The target is the bacterial naphthalene 1,2-dioxygenase system ferredoxin subunit.

Target sequence: MNWTRIAKVADVGDDEGMPFNLDGKELALFRSDGEFFATDNVCTHQYALLSDGYVEDGCVECPLHQAQFDLRTGEAKCAPATQPIRVYPIKVEEDDIYVAIE

Starting minibinder: MREALRELRRFYERLRRVSQEDLREAVREVKREWFRAMREIAARNPSGRLTEDEQELMLAVLAPFREVVLGISKEEFLRRLRRVIREFERR

All structures and changes in binding described here are computed predictions rather than measurements.

Trial 1 makes the binder mutations Asp22→Gly/Arg39→His, which are predicted to be helpful and become part of the working design. On helix 2, His39 gives up arginine's salt bridge to target Glu61 but stays against target Gln66. Position 22 has no lasting target contact before or after. The contacts do not explain the gain.

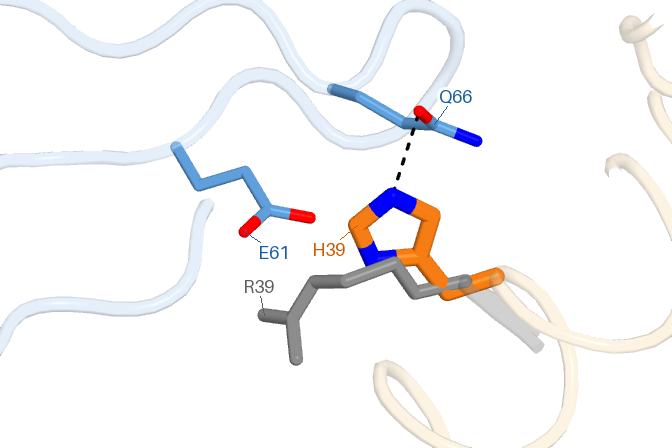
Binder Arg39→His beside target Glu61 and Gln66, with the old side chain gray, the new one orange and target residues blue. These views use one predicted model apiece and draw its polar contacts as dashes; the text goes by what most predictions agree on, which may be fewer bonds.

Trial 2, Arg28→Lys/Phe35→Tyr/Gly48→Tyr/Val69→Arg, is predicted to weaken binding sharply. No reliable complex emerges, so the new contacts are unknown. Binder Phe35 had rested on target Gly53, Tyr54 and Pro63, where an added hydroxyl might be hard to bury. Replacing the binder's flexible loop residue Gly48 could also contribute.

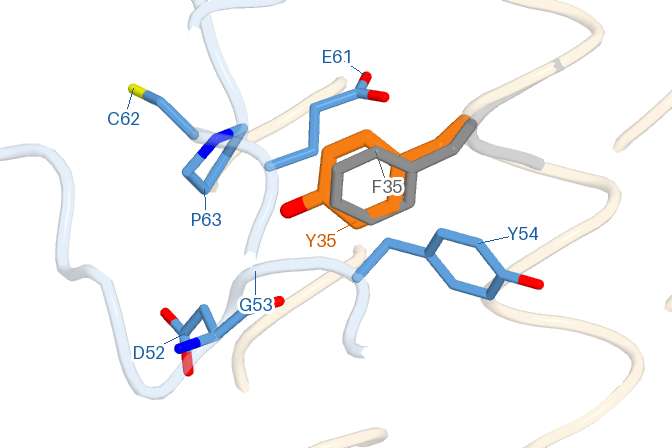
Phe35→Tyr, laid onto the earlier pose, near target Gly53, Tyr54 and Pro63.

Trial 3 tests Arg28→Gln/Gln55→Leu, and the predicted effect is negative. Binder Gln28 still touches target Glu16 but loses the salt bridge and the contact with target Asp15. On helix 3, Leu55 stays against target Leu64, while binder Met58 loses its contact there. Removing a positive charge beside acidic residues is a plausible cause.

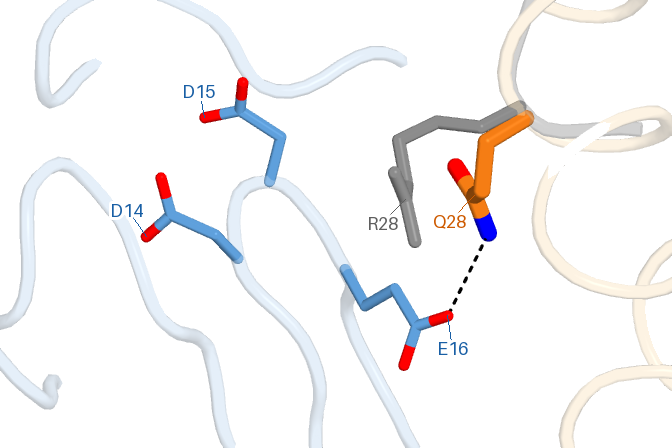
Arg28→Gln beside target Asp14, Asp15 and Glu16.

Trial 4, Leu8→Val/Phe11→Ile/Gln55→Asp, is predicted to strengthen binding, and all three mutations are kept. The two helix 1 positions have no persistent target contact, and binder Asp55 meets target Leu64 as glutamine did. The contacts offer no clear explanation, though the binder's internal packing may have shifted.

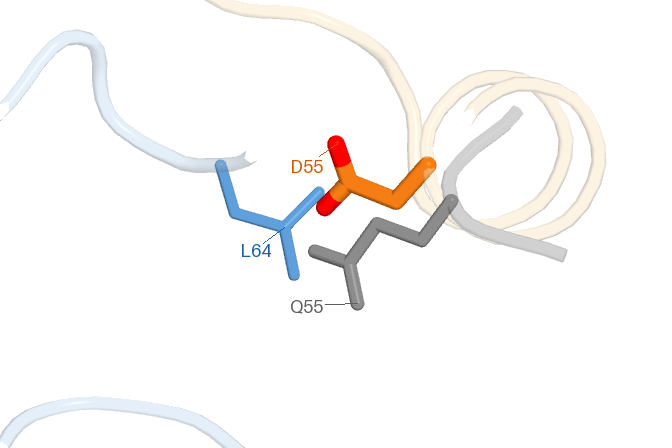
Gln55→Asp next to target Leu64.

Trial 5 introduces His39→Thr/Met58→Asn/Leu70→Phe, with a strongly negative predicted effect. In the working design, His39 now hydrogen-bonds to target Glu61 and lies against Gln66; the shorter threonine only grazes them. Binder Asn58 trades packing on target Pro63 for a hydrogen bond to its backbone, and binder Val69 loses target Glu16. Closer contact of Phe70 with target Met18 and Pro19 apparently does not compensate.

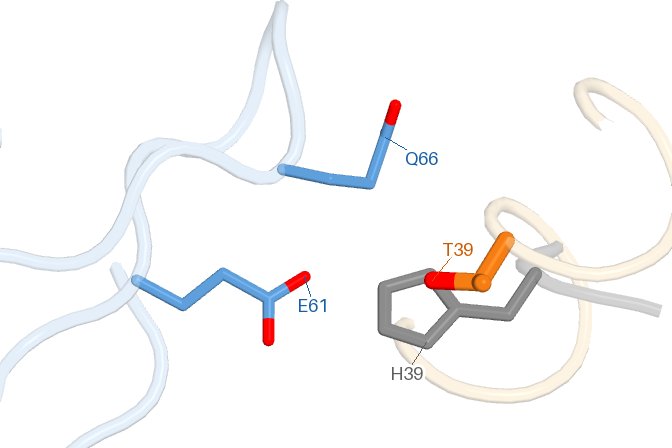
His39→Thr with target Glu61 and Gln66.

Trial 6, Arg24→Ser/Lys31→Asn/Phe35→His/His39→Tyr, is predicted to be very harmful, leaving the binder's placement uncertain. Binder Arg24 had bonded to the target's Asp11 backbone and Glu16 side chain, and Lys31 to the target backbone at Asp52 and Gly53. Short, neutral replacements probably cannot span those gaps, and histidine makes position 35 more polar.

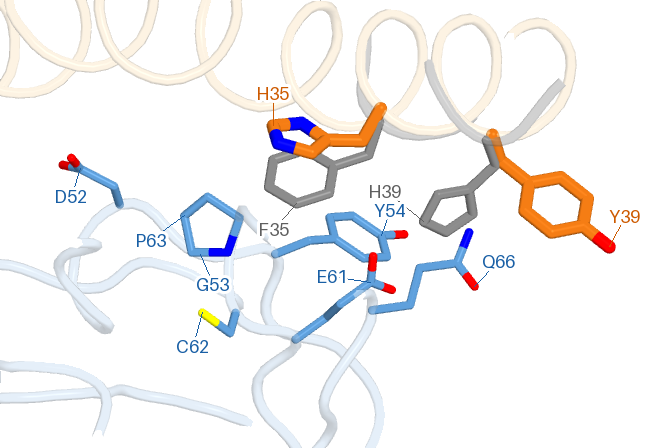
Phe35→His/His39→Tyr, overlaid on the earlier pose, near target Tyr54, Glu61, Pro63 and Gln66.

Trial 7 pairs Phe35→Leu/Asp55→Met and is predicted to weaken binding greatly. Binder Leu35 retains target Gly53, Tyr54 and Pro63 but no longer reaches Glu61, while Met55 keeps target Leu64. Elsewhere, binder Arg36 gains a hydrogen bond to target Tyr54, but binder Lys31 loses its bonds to the target backbone. The phenyl ring may help seat helix 2, although its role is not isolated.

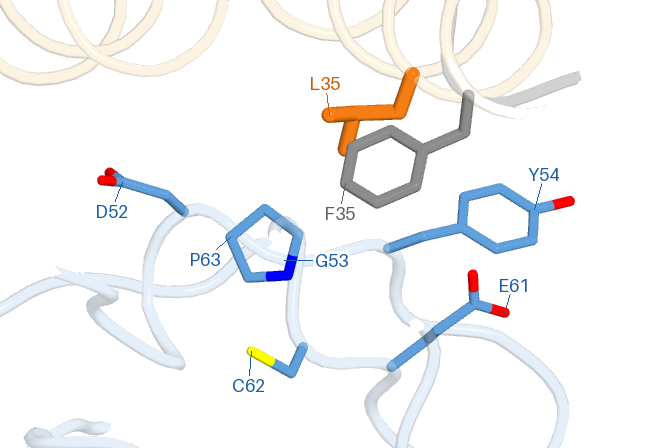
Phe35→Leu among target Gly53, Tyr54, Glu61 and Pro63.

For trial 8, Arg24→Asp/Arg28→Ile/Leu59→Ile/Leu62→Met, the predicted effect is strongly negative, with no dependable bound arrangement. Both arginines had formed salt bridges with target Glu16, which an aspartate would be expected to repel. The mutations also reshape the leucines covering target Ala48, Asp52, Pro63 and Leu64.

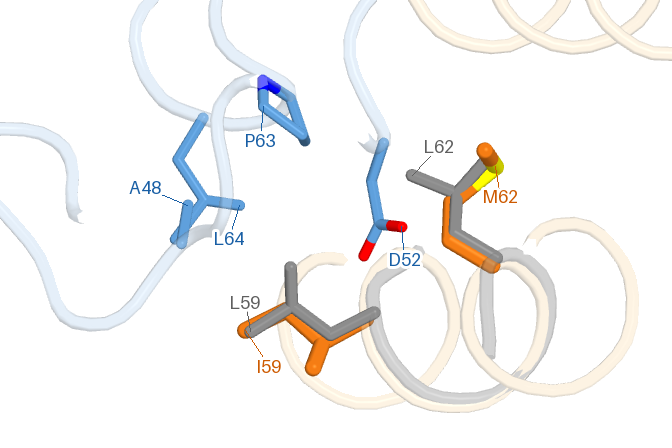
Leu59→Ile/Leu62→Met, placed on the earlier pose, with target Ala48, Asp52, Pro63 and Leu64.

Trial 9 makes Phe35→Asn/Leu59→Ile/Leu62→Trp, a set predicted to be highly harmful. The complex cannot be modelled with confidence. Binder Phe35 and Leu62 had shared target Pro63, so making one small and polar and the other much bulkier probably spoils the fit around that proline.

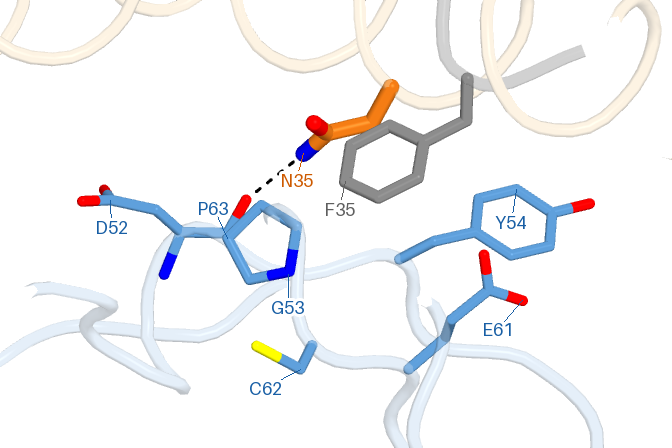
Phe35→Asn near target Gly53, Tyr54 and Pro63.

Trial 10, Lys31→Trp/His39→Leu/Arg66→Met, is predicted to weaken binding severely and yields no trustworthy pose. The original side chains bonded to the target's Asp52 and Gly53 backbone, Glu61 and the Asp52 carboxylate, respectively. Largely nonpolar replacements would likely leave those groups without partners.

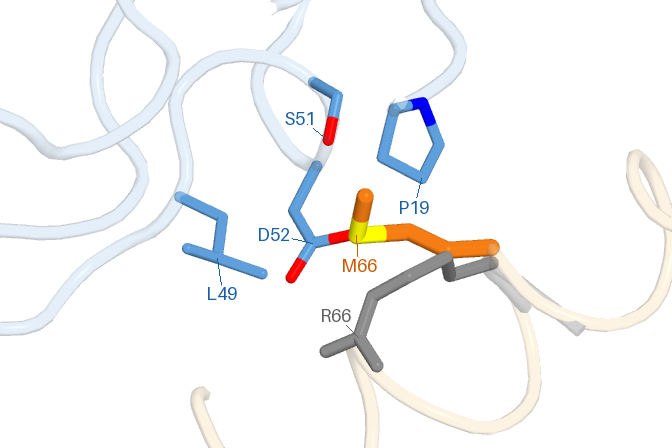
Arg66→Met, superposed on the earlier pose, near target Pro19, Leu49, Ser51 and Asp52.

Trial 11 tries Phe35→Arg/Leu62→Lys/Val69→Lys, and the predicted effect is heavily negative. The binder finds no convincing position. Although the site is acidic, binder Phe35 and Leu62 had covered the nonpolar ring of target Pro63, where burying charged groups is probably costly.

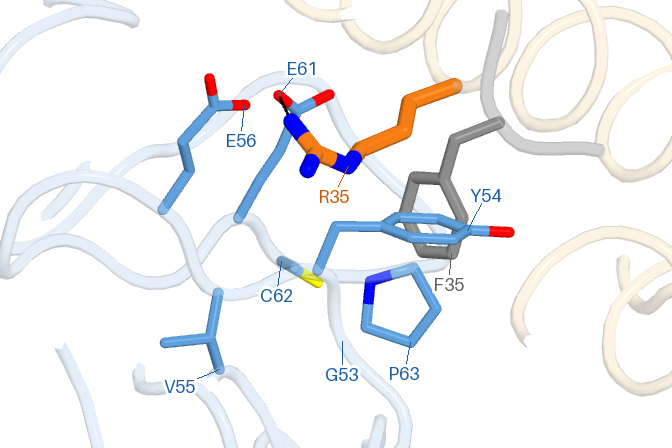
Phe35→Arg with target Tyr54, Glu56, Glu61 and Pro63.

In trial 12, Phe35→Ala/Arg66→Tyr/Leu70→Met is predicted to be very harmful, and the binding mode is unresolved. Alanine removes the ring that lay against target Tyr54 and Pro63, while tyrosine cannot reproduce the salt bridge to target Asp52. Either loss could account for the result.

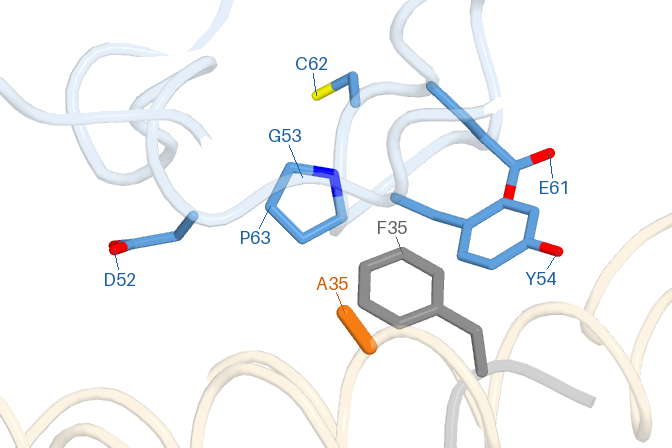
Phe35→Ala beside target Gly53, Tyr54, Glu61 and Pro63.

Trial 13, Arg2→Glu/Arg28→Lys/Arg36→Glu/Arg49→Glu, has a positive predicted effect and becomes the working design. Binder Lys28 keeps the hydrogen bond to the target's Asp14 backbone and touches Glu16, though the salt bridge and Asp15 contact are gone. Binder Leu59 gains target Pro63, and Leu70 settles against target Met18. None of the new glutamates holds a target contact, so any benefit from them is presumably indirect. Lys28 is tolerated here, which suggests that its companions caused the loss in trial 2.

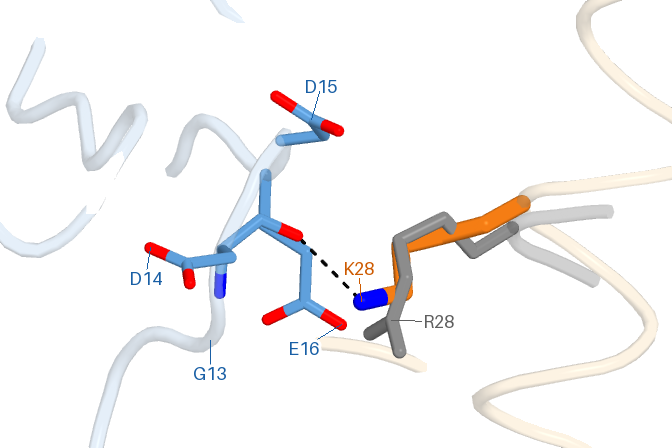
Arg28→Lys alongside target Gly13, Asp14, Asp15 and Glu16.

Trial 14 applies Lys31→Arg/Met58→Tyr/Leu59→Ile and is predicted to weaken binding markedly, with no reliable pose. Arginine preserves charge, but its broad tip may not suit the target backbone at Asp52 and Gly53. Binder Met58 and Leu59 had both met target Pro63 and Leu64, where a ring or altered branching could fit poorly.

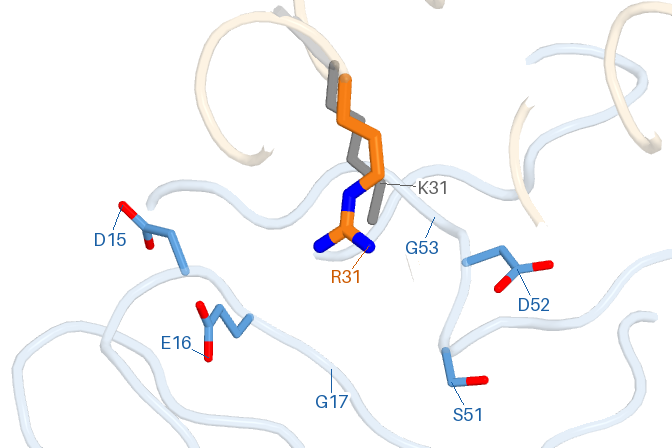
Lys31→Arg, laid onto the earlier pose, near target Glu16, Asp52 and Gly53.

With His39→Tyr/Leu59→Glu/Arg66→Glu/Val69→Ile in trial 15, the predicted effect is strongly negative and the docking uncertain. Binder Glu59 would bring charge to the largely nonpolar patch that leucine covered, formed by target Tyr47, Ala48, Pro63 and Leu64. Binder Glu66 would probably repel target Asp52, arginine's former partner.

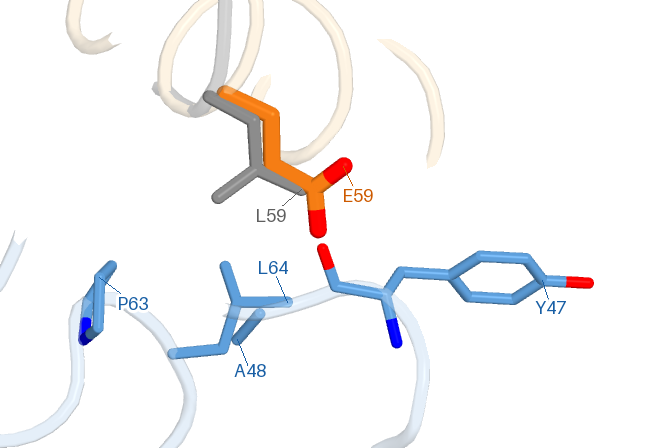
Leu59→Glu, overlaid on the earlier pose, among target Tyr47, Ala48, Pro63 and Leu64.

Trial 16, Lys28→Gly/Ala42→Phe/Leu59→Val/Val69→Phe, is predicted to be severely harmful and gives no credible complex. Glycine removes the side chain that reached target Asp14 and may loosen helix 2, while valine may underfill the space leucine occupied. The new rings could also crowd target Gln66 and Glu16.

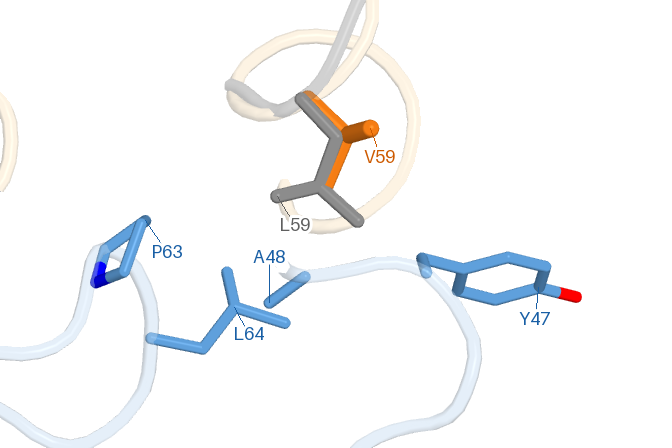
Leu59→Val facing target Tyr47, Ala48, Pro63 and Leu64.

The best design is the working design from trial 13, which also carries the mutations of trials 1 and 4. It is predicted to bind far better than the starting design, with a confidently modelled interface.

Final sequence: MEEALREVRRIYERLRRVSQEGLREAVKEVKREWFEAMHEIAARNPSGELTEDEDELMLAVLAPFREVVLGISKEEFLRRLRRVIREFERR

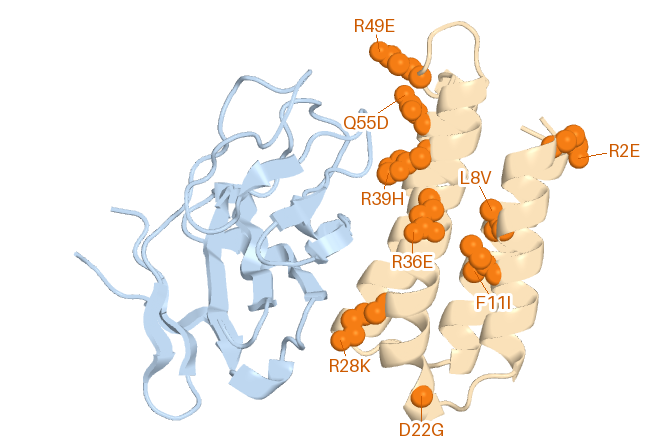
The final complex, with the target pale blue, the binder pale orange and side chains that differ from the start as orange spheres.

The predictions favor a nonpolar center around target Pro63 and Leu64. On binder helix 2, that means phenylalanine at 35, which shares target Tyr54 with binder Arg32. On helix 3 it means Met58, Leu59 and Leu62. Toward the edges, binder Asp55, Val69 and Leu70 rest against target Leu64, Glu16 and Met18, respectively.

Around this center, they favor basic or hydrogen-bonding side chains: Arg24 and Lys28 for target Glu16 and the backbone at Asp11 and Asp14, Lys31 for the target backbone at Asp52 and Gly53, His39 for target Glu61, and Arg66 for target Asp52. Glutamate is tolerated away from the contact surface.

The predictions argue against replacing binder Phe35, putting charged or β-branched residues in the center, and removing the positive charges that face the target's acidic residues. Because every trial combines mutations, each of these position-by-position preferences remains an inference.